Q: The target is a DUF6916 domain-containing protein from Flavobacterium, and the binder is a 126-residue nanobody.

Target: MDITLLSVNNFNSLLNTIFVIKISEEVQLDAELISATEFNSYSPLERTPFSLVFRTQQKDEYYEQGIFTVIHPQEGNLELFLTPLGFDEVGMKYEAVFS

Starting design: QVQLVESGGGLVQAGGSLRLSCAASGLTFDDYTIAWFRRAPGKEREFVAAIIWAWGNTYYADSVKGRFTISRDHAKNTVSLQMNSLRPEDTAVYYCAASNMRRGGRISSPEKYDYWGQGTRVTVSA

How does this design sit on the target?

A: It uses CDR2 and CDR3, with residues numbered sequentially along each chain, not by an antibody scheme. All structures and binding effects here are computed predictions, not measurements.

In CDR2, binder I52 and N57 rest against target F87. Binder W55 lies across target Y62, P84, L85, G86, F87 and M92 and hydrogen-bonds to the L85 backbone. Binder Y59 hydrogen-bonds to the backbone of target K59 and leans on D60.

CDR3 follows a target loop. Binder M101 and G105 use their backbones to hydrogen-bond with target Y62, I107 does likewise with target D60, and R106 forms salt bridges with target D60 and E61.

Q: Each round alters the parent, the best design so far. Does the replacement R106Y weaken or strengthen the binder's grip?

A: It greatly weakens the predicted grip. Arginine lies against target E61 and pairs its positive charge with both D60 and E61. With tyrosine, no reliable bound arrangement emerges, plausibly because a neutral ring cannot complement that acidic pair.

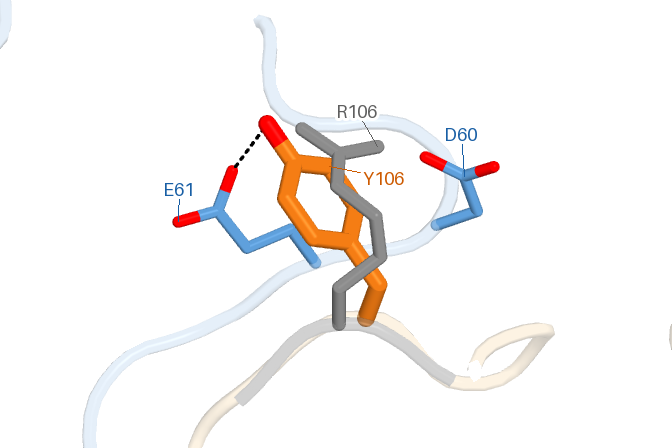
R106Y beside target D60 and E61, with the old side chain gray, the new one orange and target residues blue. Only one of the repeated predictions is pictured each time, with dashes for its possible hydrogen bonds; the description keeps to bonds found in a majority of the models.

Q: Assume A54G is introduced. Is binding predicted to drop?

A: No, it's predicted to rise, and this variant becomes the parent. Neither alanine nor glycine at this CDR2 position makes a consistent target contact, so contacts don't explain the gain. Glycine may allow a backbone turn that suits neighbouring binder W55.

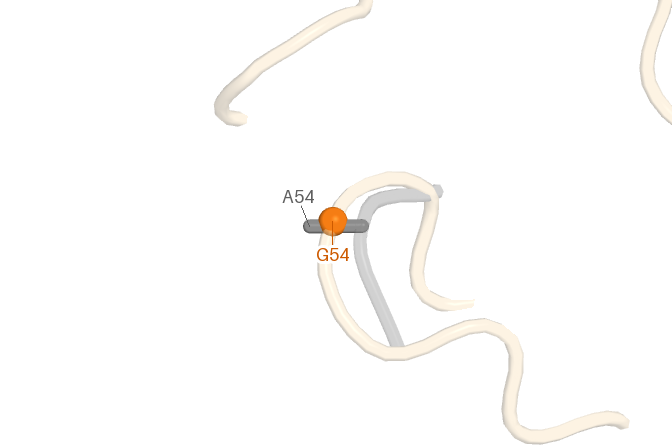
A54G, with no target residue near enough to be drawn.

Q: How does I52N look for binding?

A: Poor; predicted binding deteriorates sharply. Isoleucine gives CDR2 a nonpolar surface against target F87, whereas the asparagine variant cannot be placed with confidence. A polar amide is probably a poor partner for that ring.

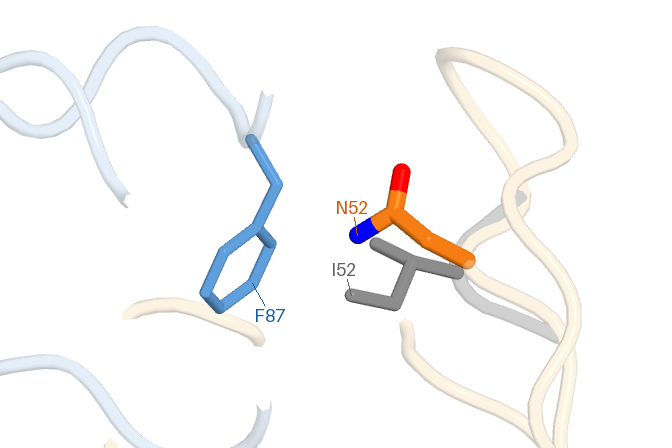
I52N overlaid on the parent's pose, beside target F87.

Q: Is Y59R+M101L+G104A worse at binding than the parent?

A: Yes, it's predicted to be far worse. In the parent, binder Y59 engages target K59 and D60, M101 bonds through its backbone to target Y62, and G104 in CDR3 grazes target Y62, Y63 and E64. The variant has no dependable binding mode. Arginine near target K59 might be repelled, or alanine might strain the loop, but no replacement can be singled out.

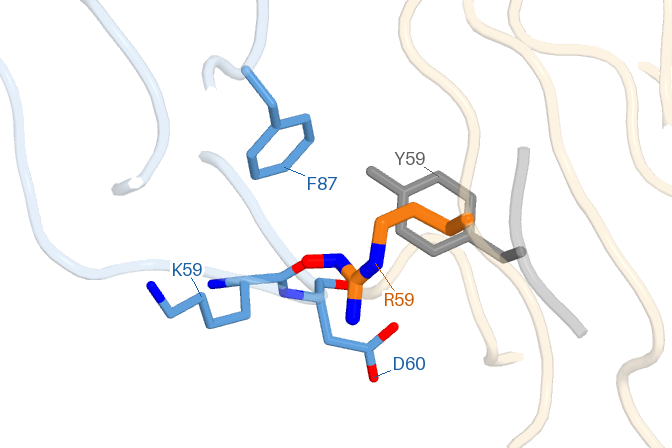
Y59R with target K59, D60 and F87.

Q: Would you expect M101I+R102Y+G104D to destabilise the complex?

A: Yes, it's expected to be strongly destabilised, with no clear docking left. All three sit in CDR3, where M101 bonds to target Y62, R102 brushes target E64 and Q65, and G104 also lies near E64. Removing a positive charge and adding a negative one beside that glutamate could be unfavourable, though the individual effects remain unresolved.

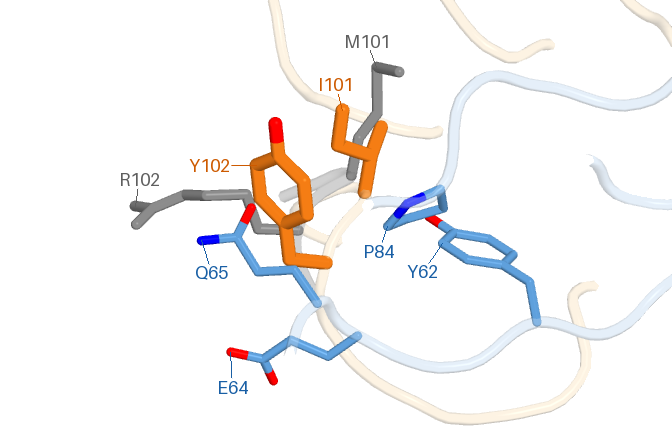
R102Y and M101I overlaid on the parent's pose, with target Y62, E64, Q65 and P84.

Q: Would you keep N57M+G104W+R106A or drop it?

A: Drop it; modelled binding suffers badly, and the new contacts are too uncertain to describe. Binder N57 normally meets target F87, G104 skims the target loop, and R106 pairs with target D60 and E61. Alanine cannot make those salt bridges, tryptophan may crowd the loop, and methionine changes the surface facing F87. Any of these could contribute.

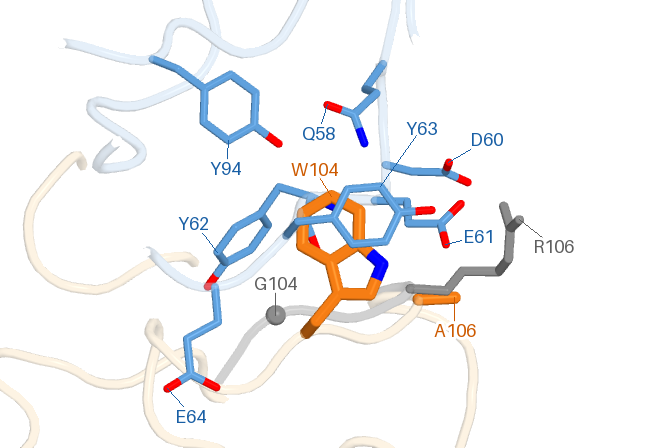
G104W and R106A overlaid on the parent's pose, with target residues including D60, E61, Y62, Y63 and E64.

Q: Does F29S+W53L+W55Y loosen or tighten the hold on the target?

A: It's predicted to loosen it greatly, leaving no convincing pose. Binder F29 in CDR1 and W53 in CDR2 have no lasting target contacts, though they may support the loops. The parent's W55 covers target Y62, P84, L85, G86 and M92, and a smaller tyrosine may reproduce neither that coverage nor the hydrogen bond to L85. This round cannot separate those explanations.

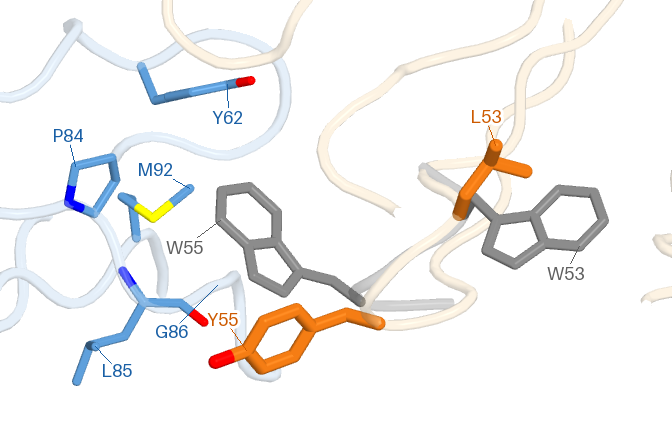
W55Y and W53L overlaid on the parent's pose, with target Y62, P84, L85, G86 and M92.

Q: Suppose I107Y goes in. Is binding predicted to fall?

A: Yes, it's predicted to fall steeply. Binder I107 nestles against target D60, and their backbones share a hydrogen bond. Tyrosine could in principle keep that bond, yet the variant finds no assured placement. Its larger ring may prevent the close approach required.

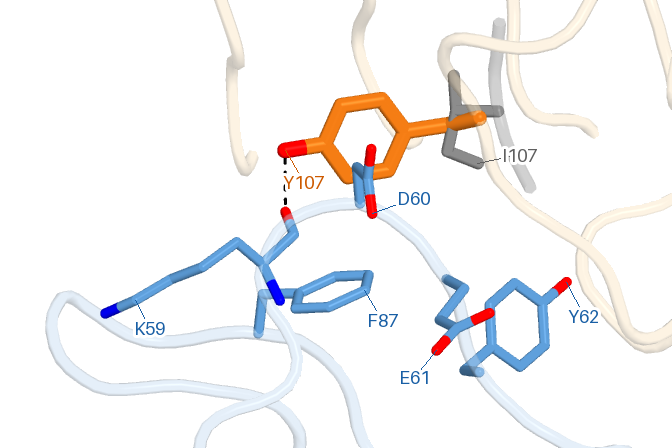
I107Y with target K59, D60, E61, Y62 and F87.

Q: What is the outlook for binding with M101Y?

A: Unfavourable; computed binding declines, although the complex is still modelled. Both methionine and tyrosine make the backbone hydrogen bond to target Y62, so that contact doesn't account for the loss. Flexible methionine may simply fit better than a rigid ring.

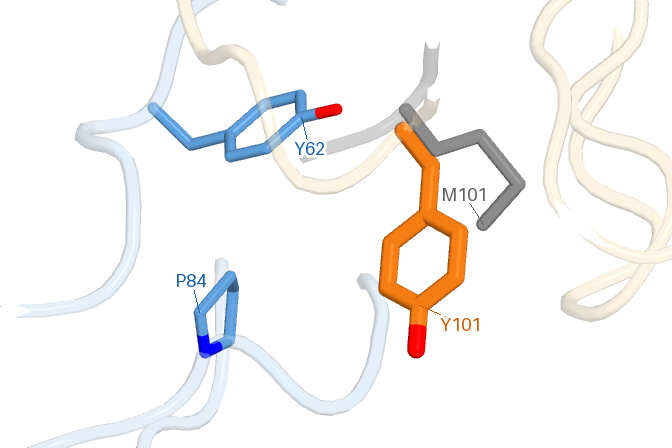
M101Y with target Y62 and P84.

Q: Does the N57I variant bind less well than the parent?

A: Yes, much less well in the prediction. Binder N57 sits against target F87, and although isoleucine might seem a natural partner for that ring, it yields no trustworthy pose. Asparagine's shape or hydrogen-bonding ability may matter more than added hydrophobicity.

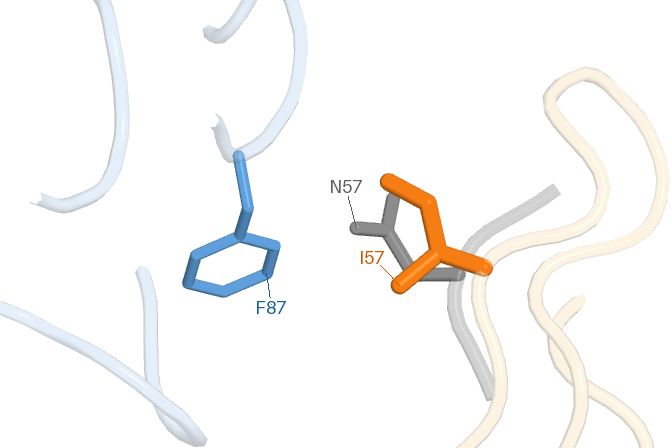
N57I overlaid on the parent's pose, beside target F87.

Q: Would you expect N57L to make the complex less stable?

A: Yes, a large loss of stability is predicted. The parent's contact with target F87 again gives way to an uncertain placement. Leucine is close to asparagine in size and lacks isoleucine's branch next to the backbone, so the two results suggest that the polar amide itself matters.

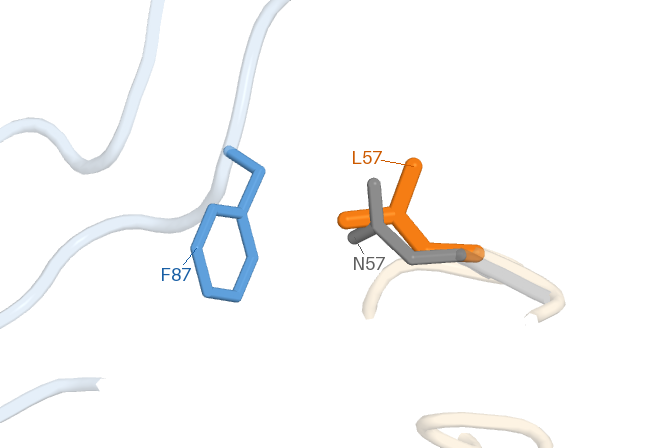
N57L overlaid on the parent's pose, beside target F87.

Q: Would you retain or discard R103M+G105H+R106Y?

A: Discard it; predicted binding suffers heavily, with no well-defined complex. In the parent's CDR3, R103 lightly touches target Y62 and E64, G105 pairs backbones with Y62, and R106 bridges target D60 and E61. The variant removes two positive charges and adds bulk at a close approach. R106Y is already very damaging alone, so this says little about the other two.

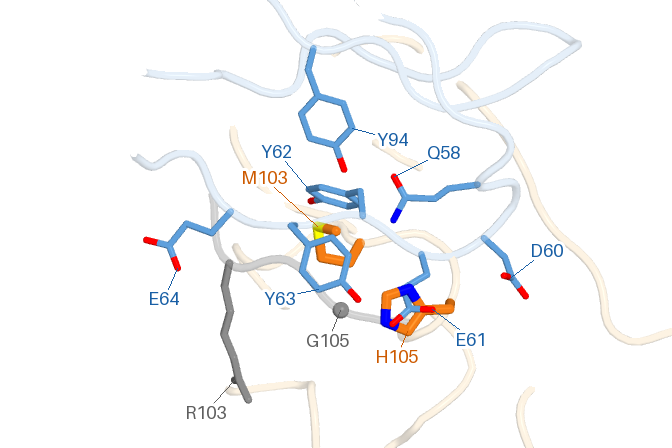
G105H and R103M overlaid on the parent's pose, with target residues including D60, E61, Y62, Y63 and E64.

Q: Does Y59H+R102F+I107L weaken or strengthen the grip?

A: It strengthens the predicted grip, and all three join A54G in the new parent. Binder H59 keeps the hydrogen bond to the target K59 backbone but leans on F87 instead of D60. F102 only brushes target E64 and Q65, as arginine does, and also grazes Y62. L107 preserves both the backbone bond and the packing with target D60. A smaller ring at 59 or different branching at 107 may improve the fit, but this round cannot assign credit.

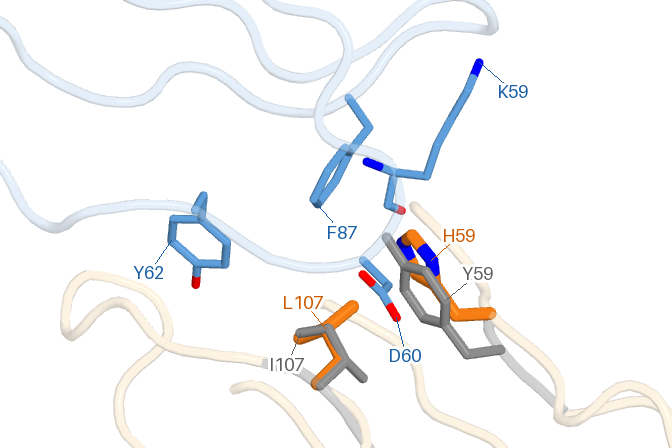
Y59H and I107L with target K59, D60, Y62 and F87.

Q: If T33I+G105M+L107H is introduced, is binding predicted to drop?

A: Yes, a large drop is predicted, and the binder's position becomes uncertain. In the parent, T33 in CDR1 just reaches target Y62, while G105 and L107 pair backbones with target Y62 and D60 respectively. New bulk at 105 and a polar ring at 107 could disturb that pairing, though T33I may also contribute.

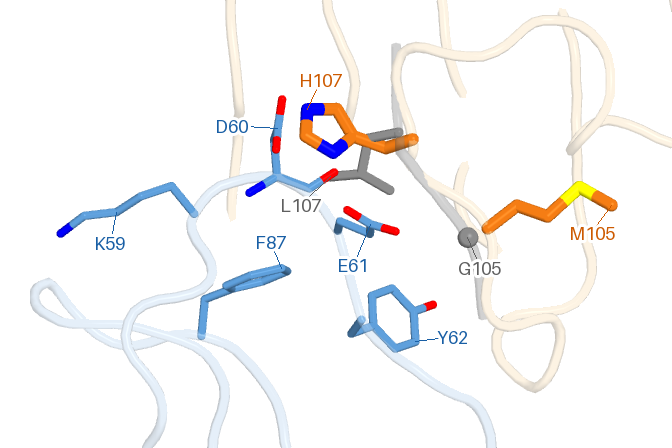
L107H and G105M overlaid on the parent's pose, with target K59, D60, E61, Y62 and F87.

Q: How does binding look with W55V?

A: Poor; modelled binding deteriorates severely, and no credible pose remains. Binder W55 spreads over target Y62, P84, L85, G86 and M92 and hydrogen-bonds to the L85 backbone. Valine is probably too small for that surface, and its side chain cannot donate a hydrogen bond.

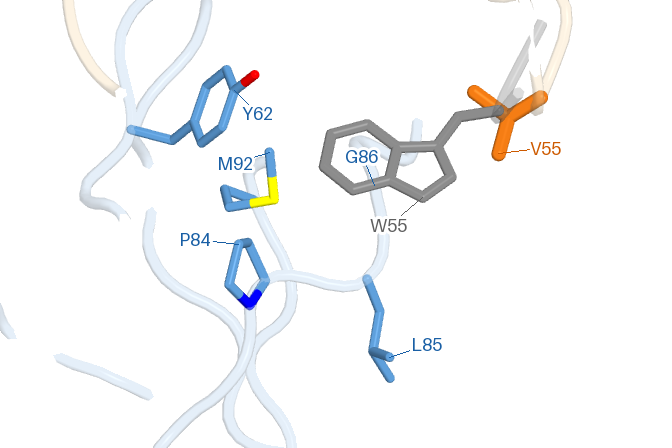
W55V overlaid on the parent's pose, with target Y62, P84, L85, G86 and M92.

Q: Is the F102R variant worse at binding than the parent?

A: No, it's predicted to be better, and it becomes the parent. Phenylalanine makes only glancing contact with target Y62, E64 and Q65, whereas the restored arginine lies against E64 and forms a salt bridge with it. Charge pairing is the likely reason for the gain. In the earlier parent, R102 merely brushes E64, so this contact seems to depend on the surrounding sequence.

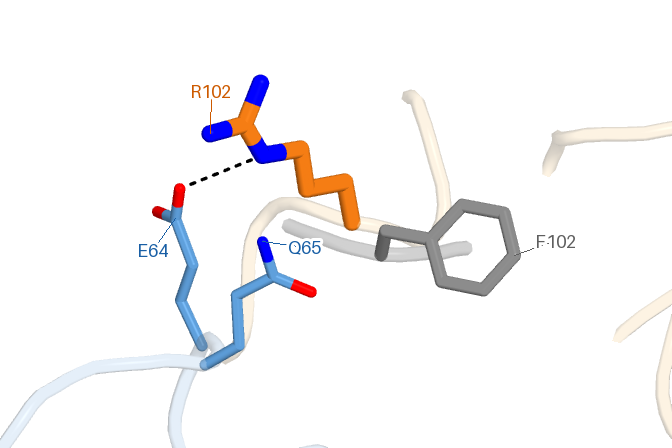
F102R with target E64 and Q65.

Q: Which design ranks highest overall?

A: The variant carrying A54G+Y59H+I107L, whose predicted binding is far better than the start's.

Its sequence: QVQLVESGGGLVQAGGSLRLSCAASGLTFDDYTIAWFRRAPGKEREFVAAIIWGWGNTHYADSVKGRFTISRDHAKNTVSLQMNSLRPEDTAVYYCAASNMRRGGRLSSPEKYDYWGQGTRVTVSA

Its interface is confidently modelled. Binder N57 now also hydrogen-bonds to the backbone of target F87, while H59 is no longer among the steady contacts. With R102 restored, Y59H+I107L is favourable as a pair, though the share of each is unknown.

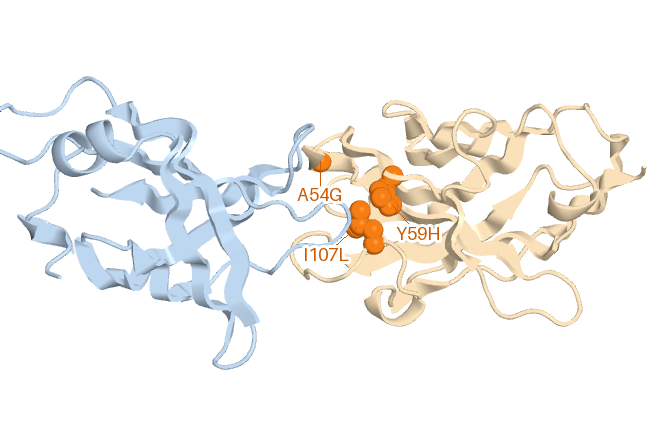
The whole final complex, with the target pale blue, the binder pale orange and side chains that differ from the start as orange spheres.

Q: What does this target want from a binder?

A: In CDR2, the predictions favor a broad, hydrogen-bonding tryptophan at 55 over the target strand from P84 to G86, with nonpolar isoleucine at 52 and an asparagine amide at 57 beside target F87. They also prefer glycine to alanine at 54, and histidine at 59 together with leucine at 107.

In CDR3, they favor positive charge facing the target's acidic loop: arginine at 106 for D60 and E61, and at 102 for E64. Binder M101, G105 and L107 supply backbone hydrogen bonds to target Y62 and D60.

They argue against valine at 55, asparagine at 52, branched hydrophobic residues at 57, and tyrosine at 101, 106 or 107. Keeping glycine at 104 and 105 also looks prudent, although that evidence comes only from combined replacements.